The starting design is a 67-residue minibinder that lays its third helix across a polynucleotide kinase from Hyphomicrobiales.

Target sequence: MNMQAGADARIIYLDVDGVVTTVAYQRQAGRDRLNPVQVARVAALVREFDARVVVSSTWRVDDCRPTLIEAGLPETCFHPDWRTAILPTSRDAETGAMRPAEQAGRGDEISEHATRNRITRYLILDDVEVGPAHAGRHVRPMAECGLSEADGILARRLLAGMADAPPRMGRAGTVPSSVDLRSRRD

Starting binder: MTIPEAVEELAGDPDGDVEEIIDRIMERLPDERDRIRFWRALRRLQASSPSDKVLEAIFYLKANGVR

Backbone model:
């Protein structure tokens, strides 16, 4: 239904563990339970910015969207390509051990998804490092706490800064295309 | 190899070296999706029956690119 929105919408790349659930929460609330307060913070961002969600979590190995919806995400919030791909891991051919500096990571999977879908306006909610290619686009909760109120405020500010900037050109320069020359305000 | 078999191979060898066991399991779980499912099964086991060995396996799998 929202095919056009996926091409031009603000995207939230959403991790689950350490963001909208924690070990502590699940020990109290039960196996695979999501924290509805933290999900509500994501839902508020979705509603404010008409954003679409792409899942970038180990939970994406199976269809986790019903669980996220039950916990409070809007049913229609998911991007048509709702999850990042699981990229192959570089490994030592003899031992199978990974080479740390050459490992594909969470940030590479997000970059692949964003490139393939021509996404230019996105935020990452993830408790792990995603790399310098995503600088200024990452809110990183403390894994033992998950998404905090302060994290939500920062996420809102970053998403708001992705709105179209007024054209910076005066009468002296070439008219920029509306897509390629829009500036972000931070 | 099934995910329950993989879990049992780790949990059923209390004296074995965790990294060696995990490397052998990974050879028999070449699909990255099955590796993620294995990791998630270990996380669930750790929540219900905490174990230093399972925790070490969880960290080792994450260091080896499960994400």
């Amino acid at each position: 239904m929202n095919m056009q929105a996926g091409a031009d919408a603000r995207i939230i790349y959403l991790d689950v563990d350490g963001v909208v659930t924690t070990v502590a929460y699940q020990r109290q609330a039960g196996r695979d339970r999501l924290n509805p307060v933290q999900v509500a913070r994501v839902a508020a961002l979705v509603r404010e910015f008409d954003a679409r969600v792409v899942v970038s979590s180990t939970w994406r190995v199976d269809d986790c969207r019903p669980t996220l919806i039950e916990a409070g995400l809007p049913e229609t919030c998911f991007h048509p390509d709702w999850r990042t791909a699981i990229l192959p891991t570089s490994r030592d051919a003899e031992t199978g051990a990974m080479r740390p500096a050459e490992q594909a990571g969470r940030g590479d999977e997000i970059s692949e998804h964003a490139t393939r879908n021509r996404i230019t306006r996105y935020l990452i909610l993830d408790d792990v490092e995603v790399g310098p290619a995503h600088a200024g686009r990452h809110v990183r909760p403390m894994a033992e706490c998950g998404l905090s109120e302060a994290d939500g405020i920062l996420a809102r500010r970053l998403l708001a800064g992705m709105a179209d900037a007024p054209p910076r050109m005066g009468r002296a320069g070439t008219v920029p295309s509306s897509v390629d020359l829009r500036s972000r305000r931070d | 190899m099934t995910i329950p078999e993989a879990v049992e191979e780790l949990a059923g060898d209390p004296d074995g070296d965790v990294e060696e066991i995990i490397d052998r399991i990974m050879e028999r779980l070449p699909d990255e999706r099955d590796r993620i499912r294995f990791w998630r099964a270990l996380r669930r086991l750790q929540a219900s029956s905490p174990s230093d060995k399972v925790l070490e396996a969880i960290f080792y799998l994450k260091a080896n690119g499960v994400r």

Near the beginning of that helix, binder E32, R33 and I36 gather around target I86. In the middle, I36, W39 and R40 rest on target T58, while R40 and R44 form salt bridges with target D32. Farther along, the backbone of binder A47 hydrogen bonds to target R27. The binder's last residue, R67, pairs with target E109.

All structures and effects on binding described here are inferred by computation, not observed in experiments. Each variant makes one or two swaps in the running best, initially the starting design, and is compared with it.

Problem: Binder S48, on helix 3, has no steady contact with the target. What does S48->E do?

Solution: The variant scores level with the running best and is set aside. E48 finds no partner either. The binder shifts, trading some packing on target V61 and I86 for new contacts with W59, D62 and D32, and these changes apparently cancel.

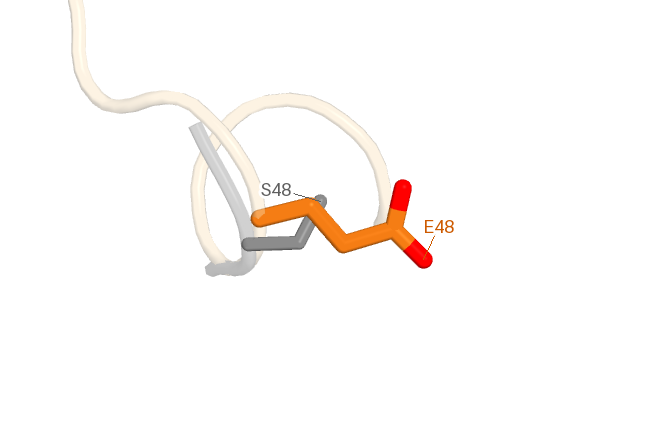
S48->E, with the old binder laid onto the new pose and no target residue near enough to draw; close-ups show old side chains in gray, new ones in orange and target residues in blue. Only one of the repeated predictions is pictured each time, with dashes for its possible hydrogen bonds; a bond that most other predictions lack is treated as absent in the text.

Problem: Binder R37 lies against target V61 and pairs with D62, and A47 bonds to target R27 through its backbone. How do R37->F and A47->L fare together?

Solution: The score is about the same, so neither is kept. F37 still covers target V61, and L47 leans on target R31. As the pose moves, binder R40 takes over the salt bridge to target D62, which may offset the lost arginine.

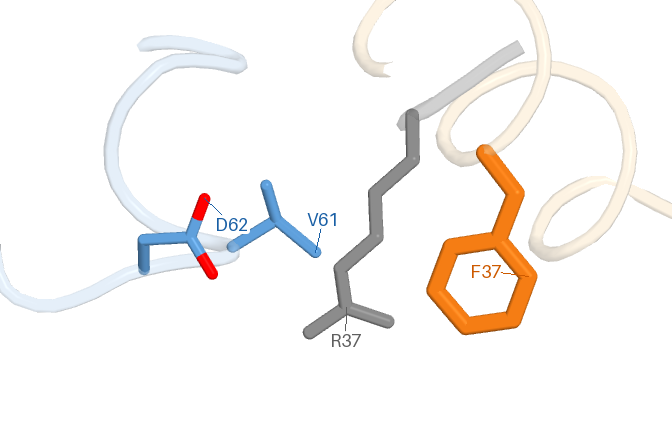
R37->F beside target V61 and D62.

Problem: Binder R33 touches target V61 and I86. R40 sits on target T58 and W59 while pairing with D32. What follows from R33->L with R40->K?

Solution: This variant is a poorer predicted binder. L33 reaches only target I86, and K40 leaves its predecessor's partners for target D62 in a shifted pose. Thinner packing at the center could explain the drop, though either swap might be responsible.

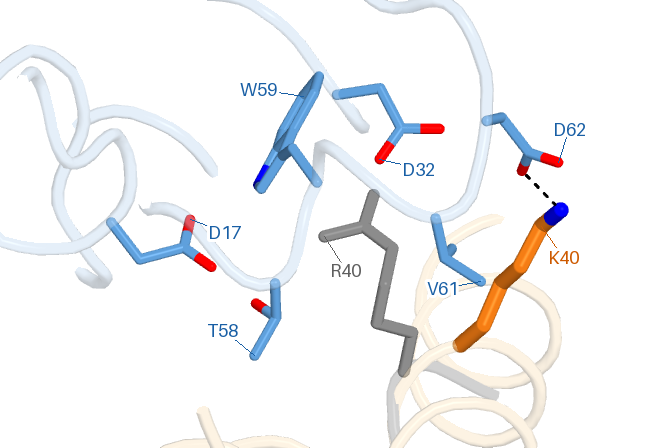
R40->K among target D32, T58, W59, V61 and D62.

Problem: What if R40->H alone replaces the arginine that spans target D32, T58 and W59?

Solution: The two designs score alike, and R40 stays. Histidine gives up the salt bridge but keeps the packing on target T58 and W59, and it hydrogen bonds to both the side chain and backbone of T58. Those bonds plausibly compensate for the missing charge pair.

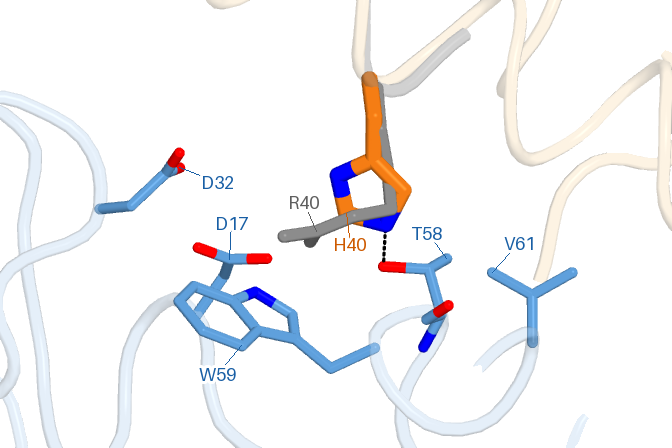
R40->H with target D32, T58 and W59.

Problem: Binder W39, midway along helix 3, rests on target T58. What comes of W39->F?

Solution: The variant is a better predicted binder and becomes the running best. F39 rests on the same threonine, so the contacts do not explain the gain. The smaller ring may simply fit more comfortably.

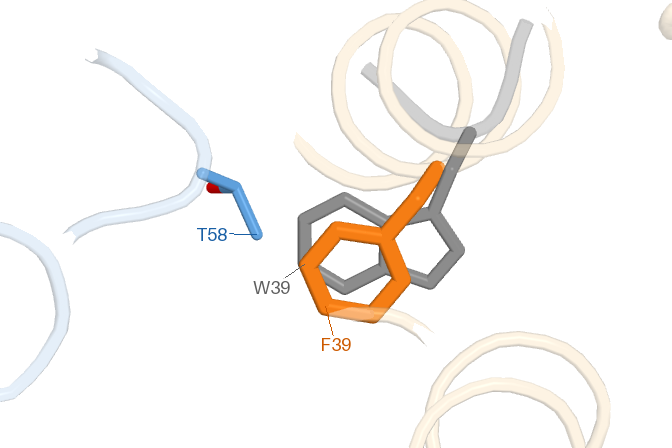
W39->F next to target T58.

Problem: Binder M26, on helix 2, makes no consistent contact with the target. How does M26->F compare?

Solution: It scores below the running best. F26 does reach target M98, but binder P50 loses its hold on target R27 at the far end of the interface. Making room for a rigid ring may tilt the binder enough to cost more than the new contact brings.

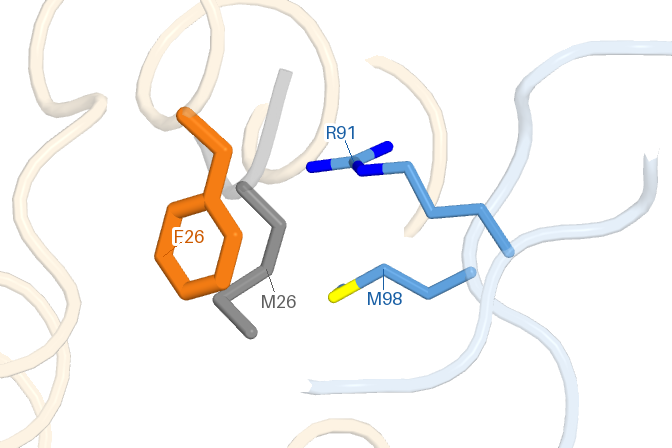
M26->F near target R91 and M98.

Problem: Binder R40 engages target D32, T58 and W59, while N64, on helix 4, touches target M98. What is the effect of R40->L with N64->I?

Solution: The result is far inferior by the score. The pose changes, placing L40 against target T58, V61 and I86, and I64 has no lasting partner. Leucine can offer neither arginine's salt bridge nor histidine's hydrogen bonds, a likely cost, although its share cannot be separated from that of I64.

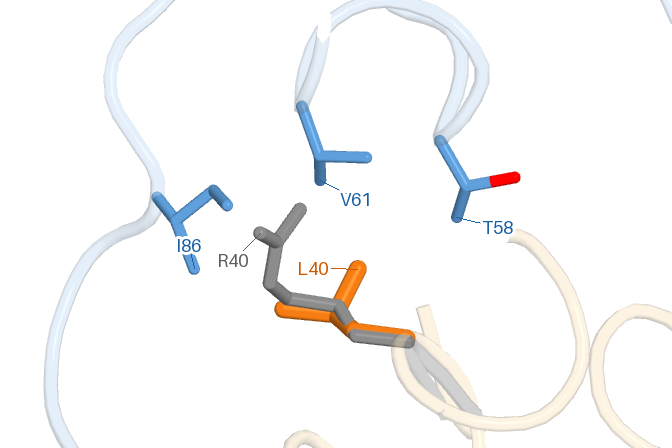
R40->L with target T58, V61 and I86, the old binder laid onto the new pose.

Problem: In the running best, binder E32 touches target I86, hydrogen bonds to T89 and pairs with R91. A47 only grazes target V23, Q26 and R27. Where do E32->Q and A47->W lead?

Solution: They give a much poorer predicted binder. Q32 retains only the contact with target I86, and W47 settles on target R31. Binder R40 and R44 also lose contacts with target D32. The large indole may wedge the helix away, but the polar contacts lost at position 32 could contribute too.

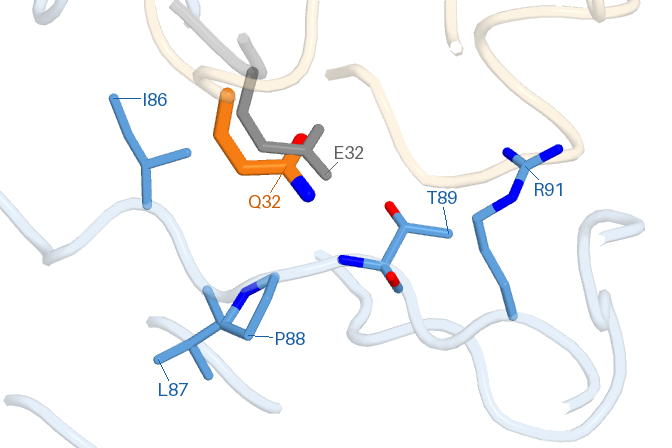
E32->Q beside target I86, P88, T89 and R91.

Problem: Binder A47 brushes target V23, Q26 and R27, and P50, in the following loop, lies against R27. What happens with A47->V and P50->D?

Solution: The pair is superior by the score, and both swaps join F39 in the running best. V47 packs against target Q26 and R27 and makes a backbone hydrogen bond to R27, while D50 forms a salt bridge with that arginine. Binder Q46 and S49 gain contacts nearby, though R43 lets go of target D17. A compact hydrophobic group and an acid seem to suit this patch, but neither can be credited alone.

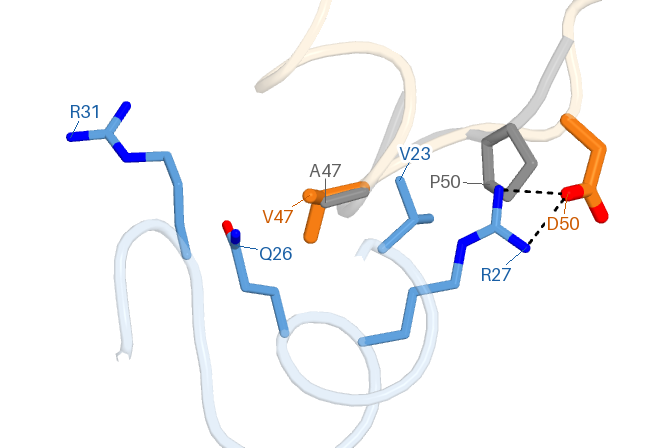
A47->V and P50->D facing target V23, Q26, R27 and R31.

Problem: Binder E32 now lies along target I86, P88 and T89, hydrogen bonding to T89. R35 sits near the like charge of target R91. How do E32->R and R35->M perform?

Solution: The variant scores below the running best. R32 touches target I86 and T89 without the hydrogen bonds, and M35 has no steady partner. Any relief at position 35 may be undone by putting another positive charge near the loop that carries target R91.

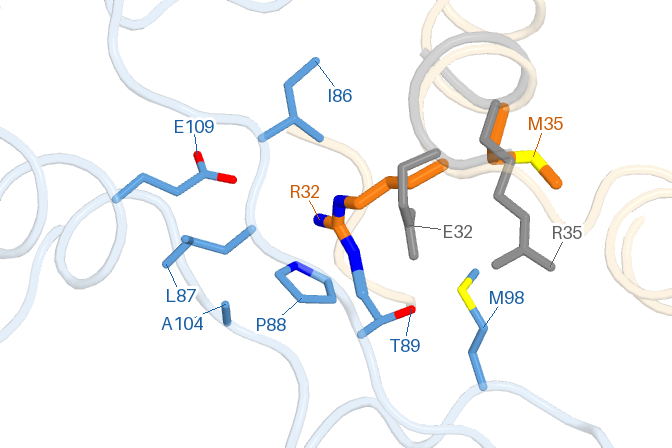
E32->R and R35->M by target I86, P88 and T89.

Problem: What does E32->S do by itself, given the glutamate's packing and hydrogen bonds along target I86 to T89?

Solution: The score hardly moves, and E32 is retained. Serine only skims the target loop, so the glutamate's contacts appear dispensable. This hints that losing them was not the main trouble in the earlier paired swaps at position 32.

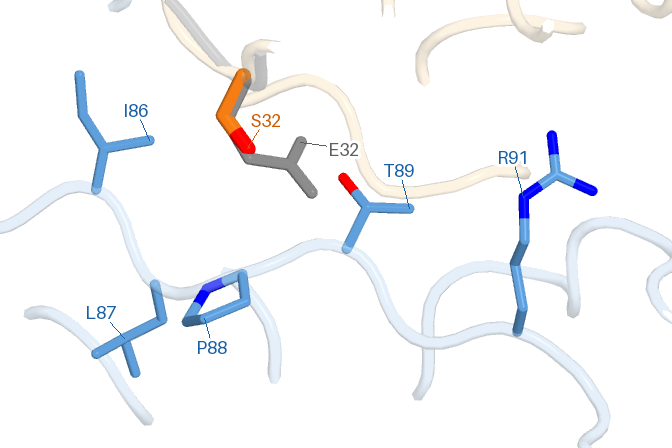
E32->S alongside target I86, L87, P88 and T89.

Problem: Binder R37 covers target V61 and pairs with D62. What about R37->K?

Solution: The variant is an equally good predicted binder and is not adopted. K37 keeps the packing on target V61 without the salt bridge. As with F37, covering the valine seems to matter more than the charge pair.

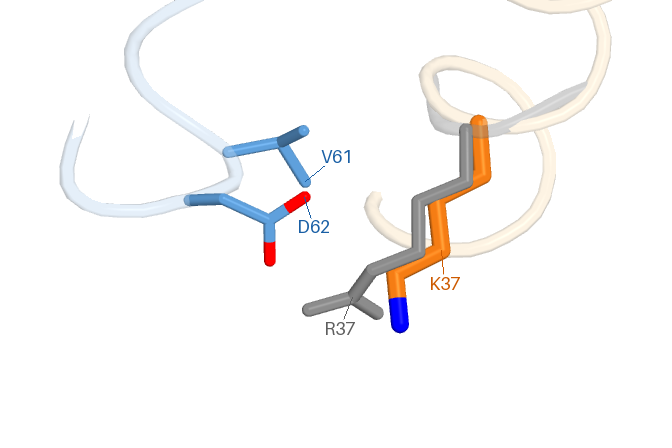
R37->K with target V61 and D62.

Problem: Binder R35 remains close to the positive target R91. How does R35->Y turn out?

Solution: It is inferior by the score. Y35 hydrogen bonds to target R91, but binder E32 loses a hydrogen bond to target T89. Since S32 managed without that bond, the contacts leave the drop unexplained. The ring may sit awkwardly against the loop.

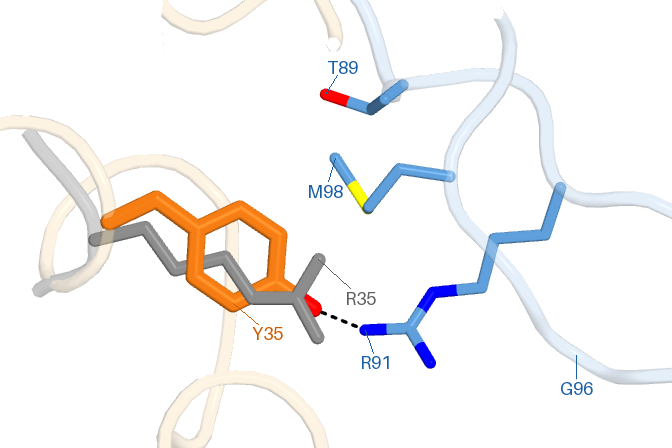
R35->Y near target T89, R91 and M98.

Problem: With binder R35 near target R91, and R40 on target D32, T58 and W59, what do R35->K and R40->E do?

Solution: Together they score far below the running best. K35 hydrogen bonds to target T89, while E40 keeps only the contact with target T58. The charge reversal is the likelier cause, as it puts an acid near target D32, though the two swaps are not tested apart.

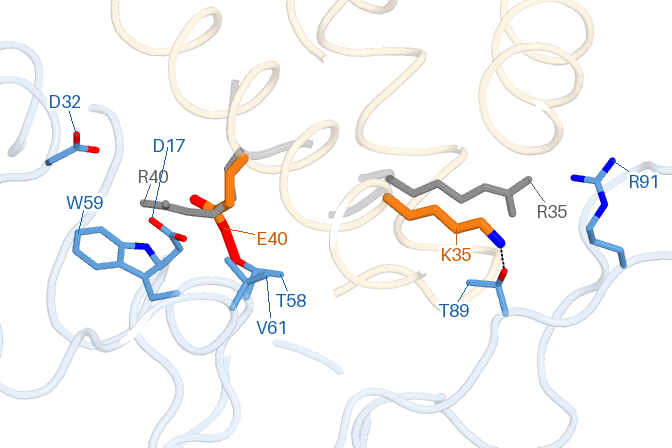
R40->E and R35->K amid target D32, T58, W59, T89 and R91.

Problem: Binder R37 contacts target V61 and D62. R44 lies against target R31, despite their like charges, and pairs with D32. What is the result of R37->D with R44->V?

Solution: This is a far poorer predicted binder, with no pose reliable enough to read contacts from. Chemistry suggests that D37 would repel target D62 and that V44 could not replace the salt bridge to target D32. Either or both may matter.

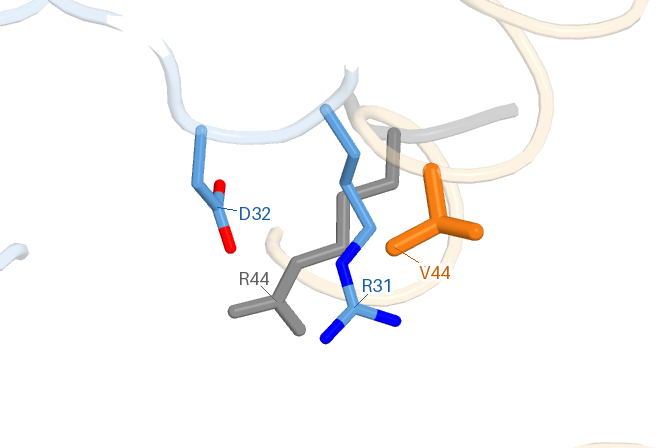
R44->V with target R31 and D32.

Problem: Binder R40 bridges to target D32 across T58 and W59, and D50 pairs with target R27. How do the charge-preserving swaps R40->K and D50->E compare?

Solution: The variant is inferior by the score. E50 still pairs with target R27. K40 stays on target T58 and W59 but has neither the bridge to D32 nor the hydrogen bonds that histidine made. That points toward position 40, although the longer, more flexible acid could also carry a cost.

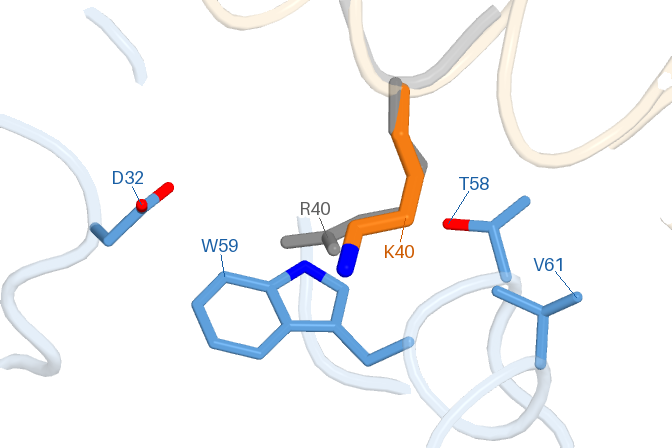
R40->K beside target D32, T58, W59 and V61.

Problem: Binder V47 nestles against target Q26 and R27, with a backbone hydrogen bond to R27. What does V47->F bring?

Solution: It scores below the running best. F47 keeps the backbone bond and the contact with target Q26, but packs against V23 in place of R27. Together with the W47 variant, this suggests that aromatic rings are too bulky here.

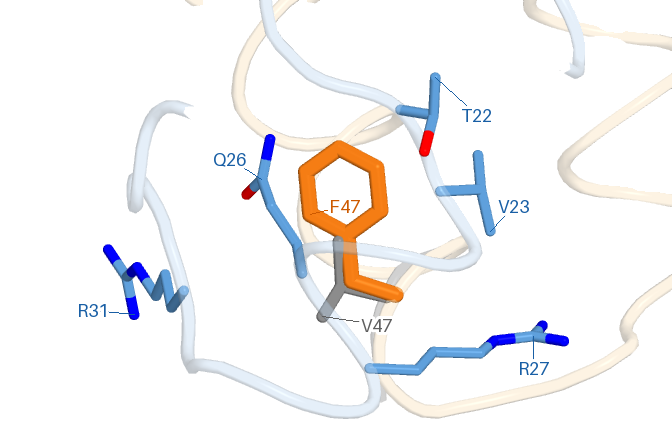
V47->F facing target V23, Q26 and R27.

The best design overall carries W39->F, A47->V and P50->D. It scores far above the start, and its modelled interface is a confident one.

Final binder: MTIPEAVEELAGDPDGDVEEIIDRIMERLPDERDRIRFFRALRRLQVSSDSDKVLEAIFYLKANGVR

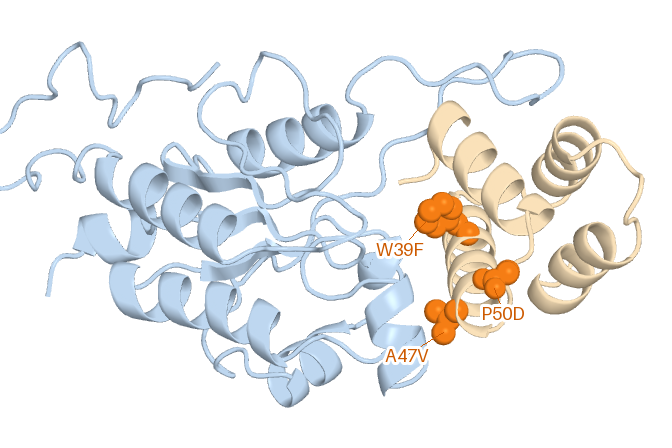
The final complex, with the target in pale blue, the binder in pale orange and the side chains that differ from the start as orange spheres.

For this target, the predictions favor a helix with hydrophobic contacts over target T58, V61 and I86 and polar anchors alongside. Binder I36 touches all three, phenylalanine beats tryptophan at 39, and position 37 tolerates lysine while V61 stays covered. Position 40 seems to need both packing on target T58 and W59 and a polar bond, which arginine or histidine supplies. Binder R44 adds a second bridge to target D32, and R67 pairs with target E109, though neither is tested alone. Around target R27, the favored combination is a compact valine at 47 with aspartate at 50. Position 32 can shrink to serine at little predicted cost.

The predictions argue against aromatic rings at binder positions 26, 35 and 47, even where they add contacts. With less certainty, because these swaps came in pairs, they also disfavor lysine or leucine at 40, arginine at 32, and acids at 37 or 40, which face the target's own aspartates.